# Designing a minibinder for an acidic face of glycine cleavage H protein

How does a protein grip a surface crowded with carboxylates? Acidic side chains are comfortable in water, and a partner must repay whatever hydration it takes from them. Here they surround a few nonpolar groups on the glycine cleavage system H protein from Planctomycetota.

Target sequence: MNPEDLKYSKTHEWVQVKGKQARIGITAHAISELGDLTFLELSAEEGEVINQGDSFGEVESVKTTSELYSPISGKVIAVNEDLGDMLDELTDDPYETGWMIEVEIATPDEIEELLGNEAYEKHCQD

Starting minibinder, 87 residues: GAERILEEAEREADRVLERFLRQVPSLRSPELRKAAKERMRREGRGVHRKYLQQLLAAGYRGSRKYFRELARIVMRVRRRFFRALEQ

Predicted complex (target, then binder):
């Protein structure tokens, strides 16, 4: 997975577009900011329709709890149910093993609103 | 120490599971099953938070091993209940 091929939200979710579908997770920067992860809740379910900005879960660390927001609207077609047992793998490989939900894209124009890698890196610096 | 905290977490998680499994015969519609899943998630999160706070209070802040074991305890109980709802 090449981070330069992903799109990013300002709240640190990444999007990998695969045709009419997309995978969503959180960035290595988000994990670094959270610190030691203690729990991951993925509350989205297969078949659910979510809108851009809707919460699809929650991640906890020793420092804080953070909501997980979908960068795009879509129908949930898969949830990485096992990831809650794989927090070390999420930490080490957030862009491959660490995918969280997969959606059928409802509104392709929303992807154009997201940050590319360079813009996202600049966002993380400030 | 941490082992006793985790043993208590497992016992409480098992009691939660038992209560939820007793409900399965009455959860006959998709709406009832969805609501029960949401309740199990909330109760599982409660158990996790309670025992995470005990681990932190006892000084285990850098102990990823214990954090992982606590998460596994809660996730195992949730999976068993969700599986029981499916058959």

The binder's second and third helices face the site. Each mutant alters the binder and is compared with the baseline, the best design so far. Every structure, and every gain, loss or tie, is a computed estimate rather than a measurement.

## Leu56 to Lys, Ala71 to Leu, Val74 to Tyr

Problem: Take lysine in place of Leu56, leucine in place of Ala71 and tyrosine in place of Val74. Leu56 has no steady contact, Ala71 grazes target Thr38, Phe39 and Gly84, and Val74 rests on Phe39. Does more bulk help?

Solution: The trio is predicted to be tolerated, and the baseline stays. Lys56 hydrogen-bonds to the target's Val62 backbone, Leu71 packs against Phe39, Gly84 and Leu87, and Tyr74 adds a hydrogen bond to Glu41. Losses elsewhere, including binder Arg64's salt bridge, may offset these gains.

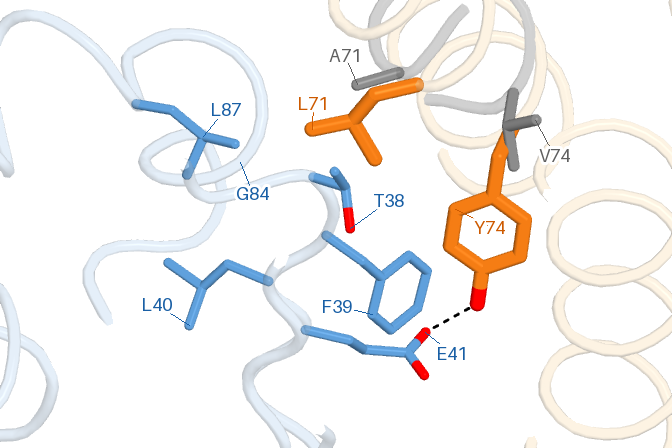
Leucine at 71 and tyrosine at 74 near target Phe39, Glu41 and Leu87, with old side chains gray, new ones orange and target residues blue. Each close-up shows one of several predicted models, with close polar atoms joined by dashes; a bond that most other predictions lack is treated as absent in the text.

## Lys37 to Ala, Leu52 to Asp, Leu56 to Glu

Problem: In helix 2, Lys37 brushes target Glu45, Leu52 lies against Thr38, and Leu56 lacks a steady partner. What follows from alanine in place of Lys37, aspartate in place of Leu52 and glutamate in place of Leu56?

Solution: This is predicted to be severely damaging, with no reliable binding mode. All three changes make the binder more negative, so repulsion is a likely cause.

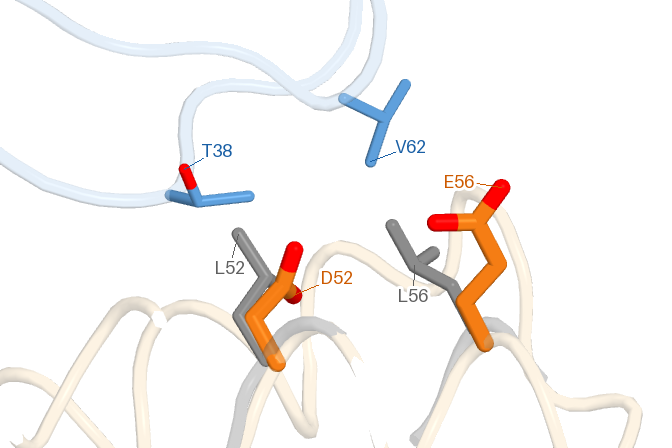
Aspartate at 52 and glutamate at 56, overlaid on the baseline pose near target Thr38 and Val62.

## Arg78 to Lys, Arg79 to Lys

Problem: On helix 3, Arg78 forms a salt bridge with target Glu41, and Arg79 with Asp85. Does lysine in place of each matter?

Solution: The pair is predicted to be advantageous and becomes the baseline. Lys78 keeps Glu41, while Lys79 engages both Asp82 and Asp85 in a target loop. The extra bridge may explain the gain, though neither change is tested alone.

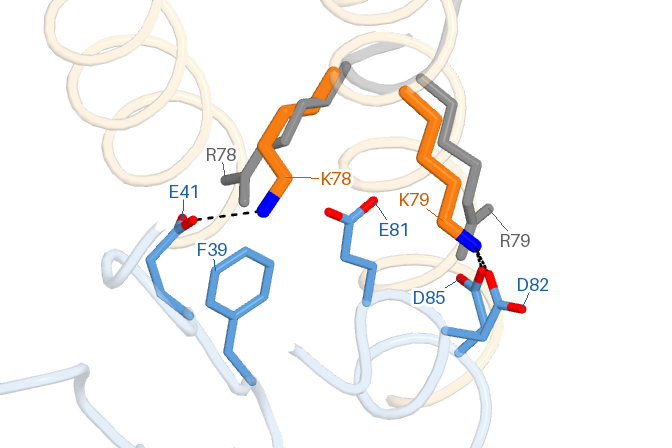
Lysines at 78 and 79 with target Glu41, Asp82 and Asp85.

## Gln53 to Arg, Ser63 to Gln, Arg72 to His

Problem: Gln53 and the loop residue Ser63 make no steady target contact, and Arg72 only skims target Asp85. How does a mutant fare with arginine in place of Gln53, glutamine in place of Ser63 and histidine in place of Arg72?

Solution: It is predicted to be advantageous, and all three changes carry forward. Only His72 gains a contact, hydrogen-bonding to target Asp85. Its compact ring may suit that distance, but Arg53's added charge could also contribute.

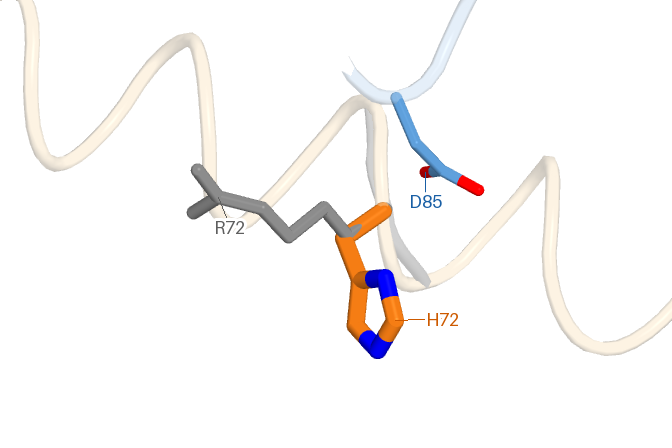
Histidine at 72 beside target Asp85.

## Arg45 to Tyr, Arg61 to His, His72 to Asn

Problem: Arg45 lies on target Phe39 while bridging Glu41 and Glu58, Arg61 grazes Asp36 and Val62, and His72 bonds to Asp85. What about tyrosine in place of Arg45, histidine in place of Arg61 and asparagine in place of His72?

Solution: The combination is predicted to be very damaging, and its placement is uncertain. Tyrosine offers a flat face but no positive charge, making position 45 one plausible culprit.

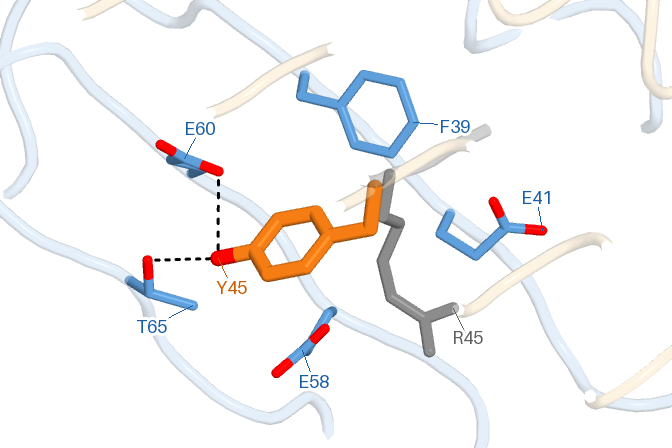
Tyrosine at 45 with target Phe39, Glu41 and Glu58.

## Arg49 to His, Leu56 to Arg, Arg61 to Val

Problem: Arg49 pairs with the target's strand residues Glu58 and Glu60, while Leu56 and Arg61 each brush Val62. What happens with histidine in place of Arg49, arginine in place of Leu56 and valine in place of Arg61?

Solution: These changes are predicted to be strongly damaging. His49 makes hydrogen bonds instead of salt bridges, Arg56 reaches the target backbone at Ser61 and Val62, and Val61 makes little contact. Binder Lys37 loses a bridge and His48 its backbone bond, so the new contacts apparently cannot repay the losses.

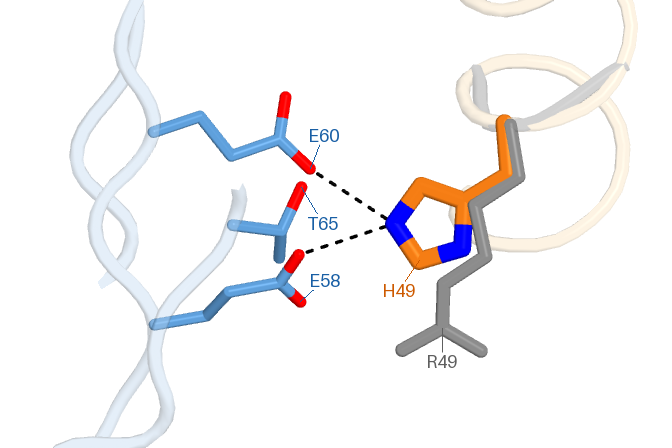
Histidine at 49 near target Glu58 and Glu60, with the old binder overlaid on the new pose.

## His48 to Tyr

Problem: His48, in helix 2, packs against target Thr38 and Phe39 and hydrogen-bonds to the Thr38 backbone. Can tyrosine in place of His48 do both jobs?

Solution: On its own, this change is predicted to be severely damaging, leaving no dependable model of the complex. Tyrosine is longer and probably cannot put its hydrogen-bonding group where histidine's nitrogen sits.

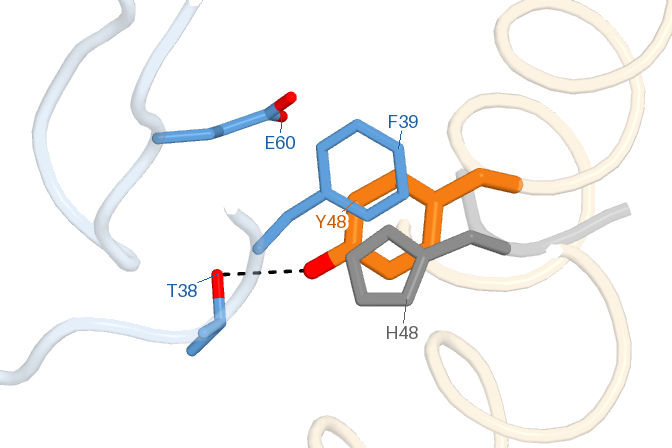
Tyrosine at 48 with target Thr38, Phe39 and Glu60.

## Leu56 to Gln, Lys79 to Glu

Problem: Leu56 lightly touches target Val62, and Lys79 bridges Asp82 and Asp85. What comes of glutamine in place of Leu56 with glutamate in place of Lys79?

Solution: The pair is predicted to be highly damaging, and the binder finds no convincing position. Charge reversal beside two aspartates is the obvious suspect.

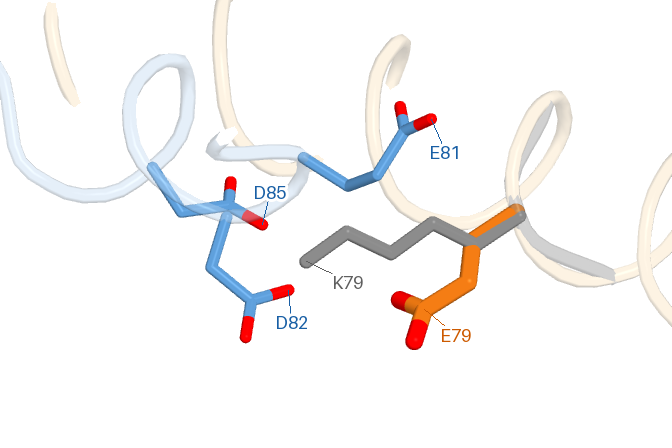
Glutamate at 79, overlaid on the baseline pose near target Asp82 and Asp85.

## Lys79 to Glu

Problem: What if glutamate in place of Lys79 comes alone, altering just the partner of those two target aspartates?

Solution: It is predicted to be damaging, though less so. Glu79 sits close to Asp82 and Asp85, presumably trading attraction for repulsion. Gln56 therefore seems to deepen the previous loss, which Leu56's faint contact does not explain.

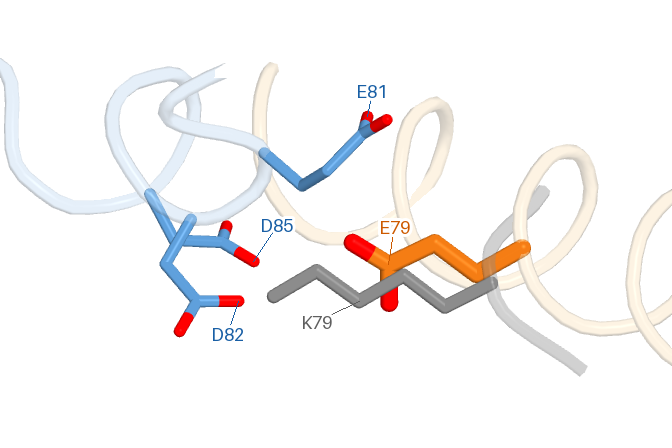
Glutamate at 79 with target Glu81, Asp82 and Asp85.

## Arg68 to Lys

Problem: Arg68, on helix 3, bonds to the target's Leu37 backbone, packs against Leu87 and Asp88, and forms a salt bridge with Asp88. Is lysine in place of Arg68 equivalent?

Solution: Despite preserving charge, it is predicted to be very damaging. Lys68 keeps target Asp88 but loses Leu37 and Leu87, suggesting that arginine's broad, multi-donor tip matters here.

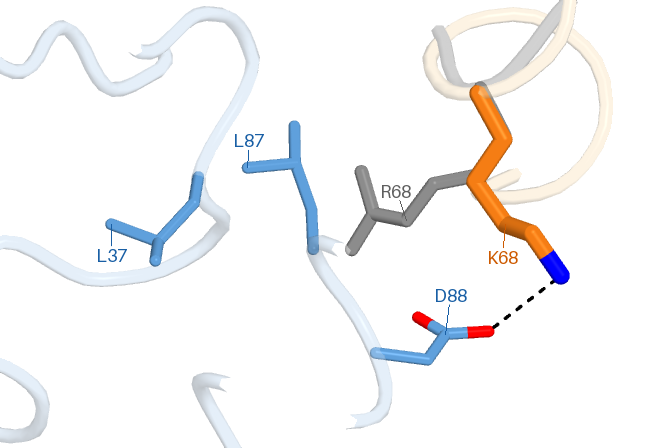
Lysine at 68 with target Leu37, Leu87 and Asp88.

## Arg68 to Val

Problem: Since Arg68 touches the target's nonpolar Leu87, could valine in place of Arg68 serve?

Solution: Valine too is predicted to be strongly damaging. Apparently too short, it merely grazes target Asp88, and binder His72 shifts its hydrogen bond to the Asp85 backbone.

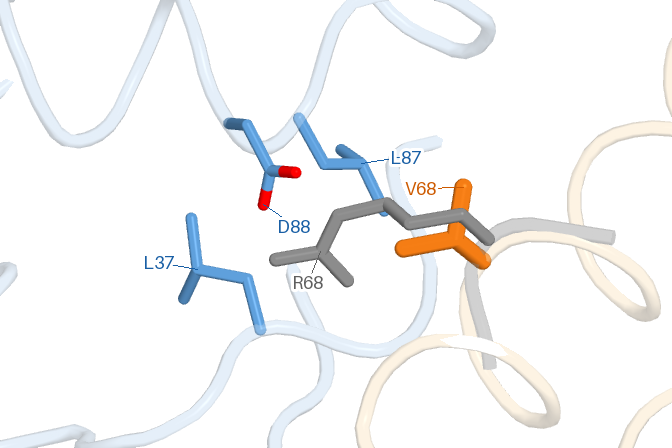
Valine at 68 with target Leu37, Leu87 and Asp88.

## Arg49 to Leu

Problem: Arg49 bridges target Glu58 and Glu60. How does leucine in place of Arg49 fare?

Solution: The change is predicted to be damaging. Leu49 scarcely reaches target Glu60, and losing both salt bridges is the likely cost.

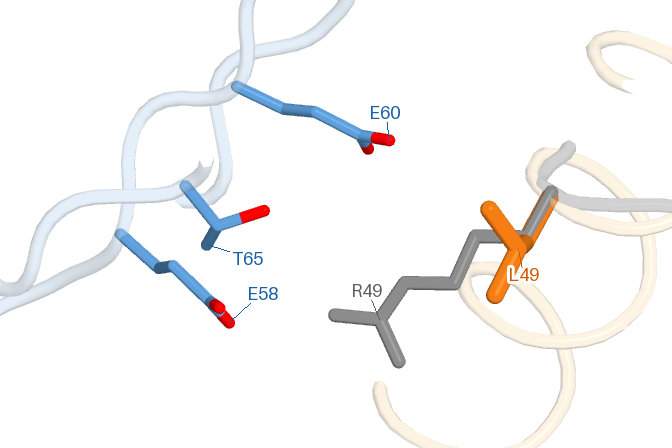
Leucine at 49 with target Glu58, Glu60 and Thr65.

## Arg41 to Gln

Problem: Arg41, in helix 2, packs against target Glu41 and Ser43 and bridges Glu41 and Glu45. Is glutamine in place of Arg41 enough?

Solution: Glutamine is predicted to be damaging. It retains packing on target Glu41 but neither bridge, suggesting that polarity alone is insufficient.

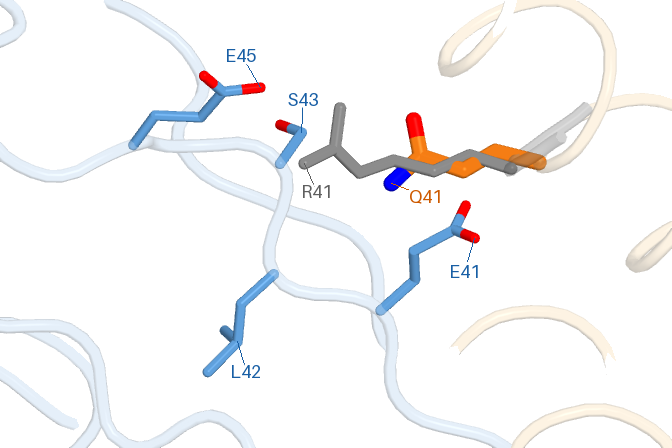
Glutamine at 41 with target Glu41, Ser43 and Glu45.

## Arg41 to Lys, Phe67 to Glu

Problem: Arg41 holds those two glutamates, while Phe67 covers target Thr38 and Val62. What about lysine in place of Arg41 with glutamate in place of Phe67?

Solution: Together they are predicted to be severely damaging, with no trustworthy docked structure. Putting an acid on a nonpolar contact seems the harsher change, but neither is isolated.

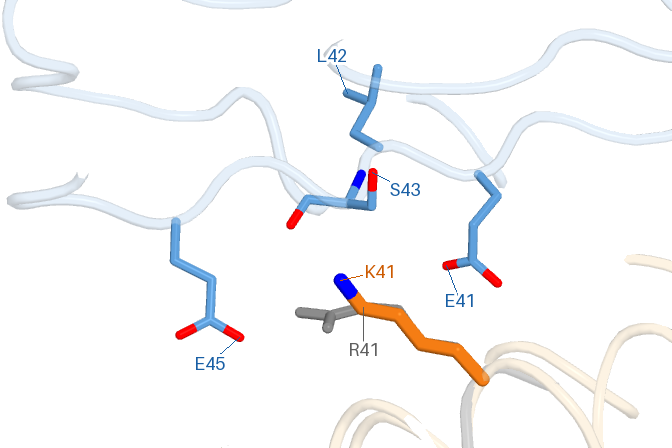
Lysine at 41, overlaid on the baseline pose near target Glu41 and Glu45.

## Arg49 to Lys, Arg68 to His, Lys78 to Arg

Problem: Arg49 bridges target Glu58 and Glu60, Arg68 holds Leu37, Leu87 and Asp88, and Lys78 bridges Glu41. What results from lysine in place of Arg49, histidine in place of Arg68 and arginine in place of Lys78?

Solution: This set is predicted to be damaging. Lys49 loses both bridges, while Arg78 keeps target Glu41. His68 gives up Leu37 but hydrogen-bonds to Asp88 and still packs against Leu87, perhaps why this mutant suffers less than those with lysine or valine there.

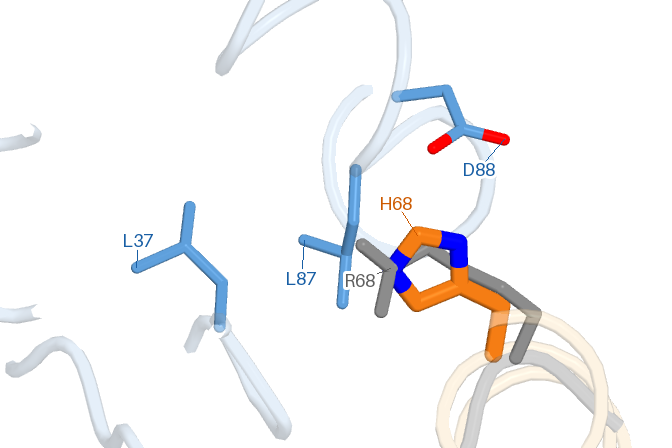
Histidine at 68 with target Leu37, Leu87 and Asp88.

## His48 to Phe, Ala71 to Arg, Ala84 to Ser

Problem: His48 grips target Thr38 and Phe39, Ala71 skims both and the Gly84 region, and Ala84 has no steady contact. Is there room for phenylalanine in place of His48, arginine in place of Ala71 and serine in place of Ala84?

Solution: The mutant's changes are predicted to be highly damaging, and its binding mode is unresolved. Phenylalanine cannot make histidine's backbone bond, and Arg71 may crowd the interface.

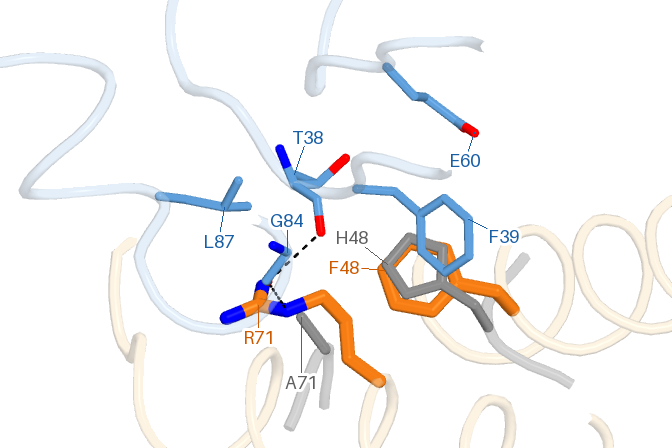
Arginine at 71 and phenylalanine at 48 near target Thr38, Phe39 and Leu87.

## Arg45 to Asn, His48 to Gln, His72 to Gln

Problem: Arg45 engages target Phe39, Glu41 and Glu58, His48 bonds to Thr38, and His72 to Asp85. Can amides substitute, with asparagine in place of Arg45 and glutamine in place of each histidine?

Solution: The exchange is predicted to be very damaging, yielding no credible arrangement. Amides can hydrogen-bond, but probably miss arginine's charge and the rings' shape.

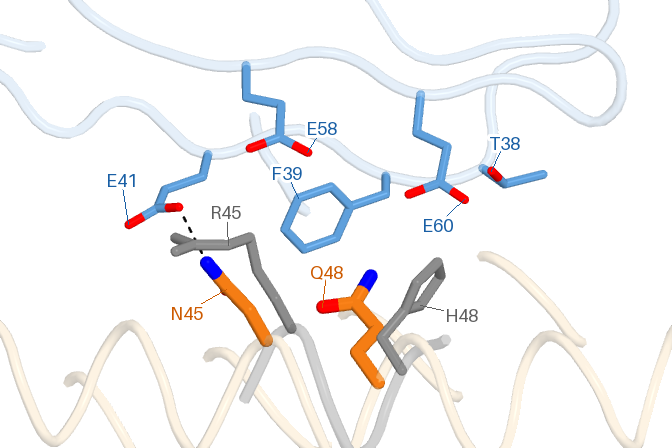
Asparagine at 45 and glutamine at 48 near target Thr38, Phe39 and Glu58.

## Arg64 to Leu, His72 to Arg

Problem: Arg64 bridges target Asp88, and His72 bonds to Asp85. What do leucine in place of Arg64 and arginine in place of His72 do?

Solution: They are predicted to be damaging. Leu64 rests on target Asp36, and Arg72 hardly touches Asp85. Either lost polar contact could be responsible.

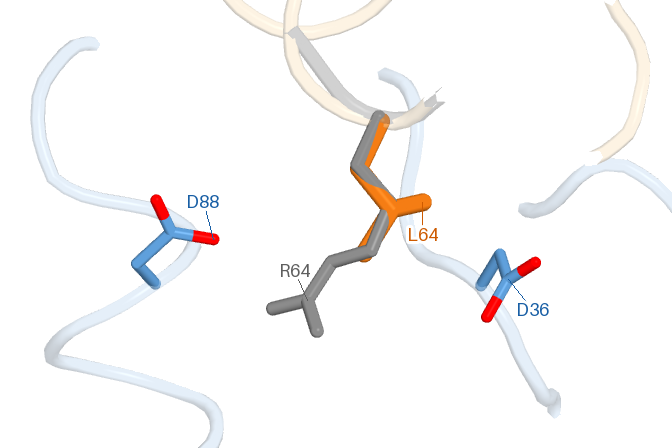
Leucine at 64 with target Asp36 and Asp88.

## Met75 to Gln

Problem: Met75, on helix 3, lies against target Gly84 and Asp85. What does glutamine in place of Met75 offer?

Solution: It is predicted to be advantageous and is kept. Gln75 retains both contacts, adds packing on target Phe39 and hydrogen-bonds to the Leu40 backbone. An amide of similar length probably satisfies a backbone group that methionine cannot.

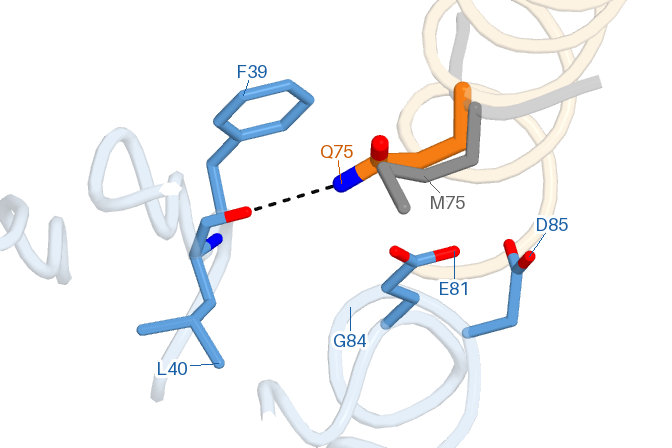
Glutamine at 75 with target Phe39, Leu40, Gly84 and Asp85.

## What this target wants

The best design carries Arg53, Gln63, His72, Gln75, Lys78 and Lys79. It is predicted to be far better than the start, with a confidently modelled interface.

Final sequence: GAERILEEAEREADRVLERFLRQVPSLRSPELRKAAKERMRREGRGVHRKYLRQLLAAGYRGQRKYFRELAHIVQRVKKRFFRALEQ

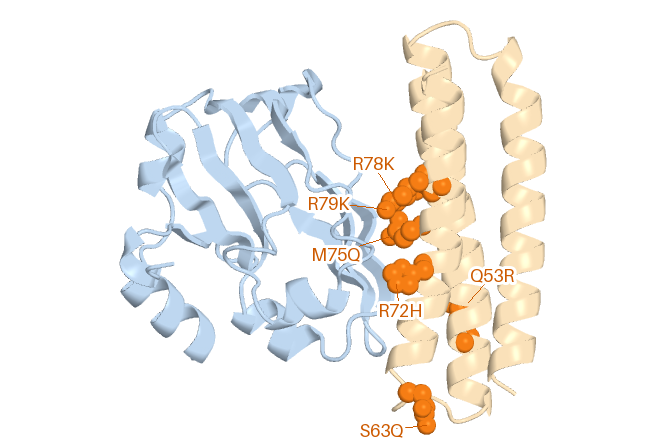
The final complex, with the target pale blue, the binder pale orange and side chains that differ from the start as orange spheres.

The predictions favor positive side chains that reach the target's acids: binder Arg41 for Glu41 and Glu45, Arg45 for Glu41 and Glu58, Arg49 for Glu58 and Glu60, Lys78 for Glu41, and Lys79 for Asp82 and Asp85. Binder Lys37 and Arg64 add bridges to target Glu45 and Asp36.

They also favor residues that both pack and hydrogen-bond: binder His48, Arg68 and Gln75 at the target backbone of Thr38, Leu37 and Leu40 respectively, and His72 at Asp85. Nonpolar Leu52, Phe67 and Val74 cover target Thr38, Val62 and Phe39, though their individual worth is untested.

The predictions argue against acids facing this site, neutral replacements for bridging arginines, a larger ring at 48, and treating lysine and arginine as interchangeable.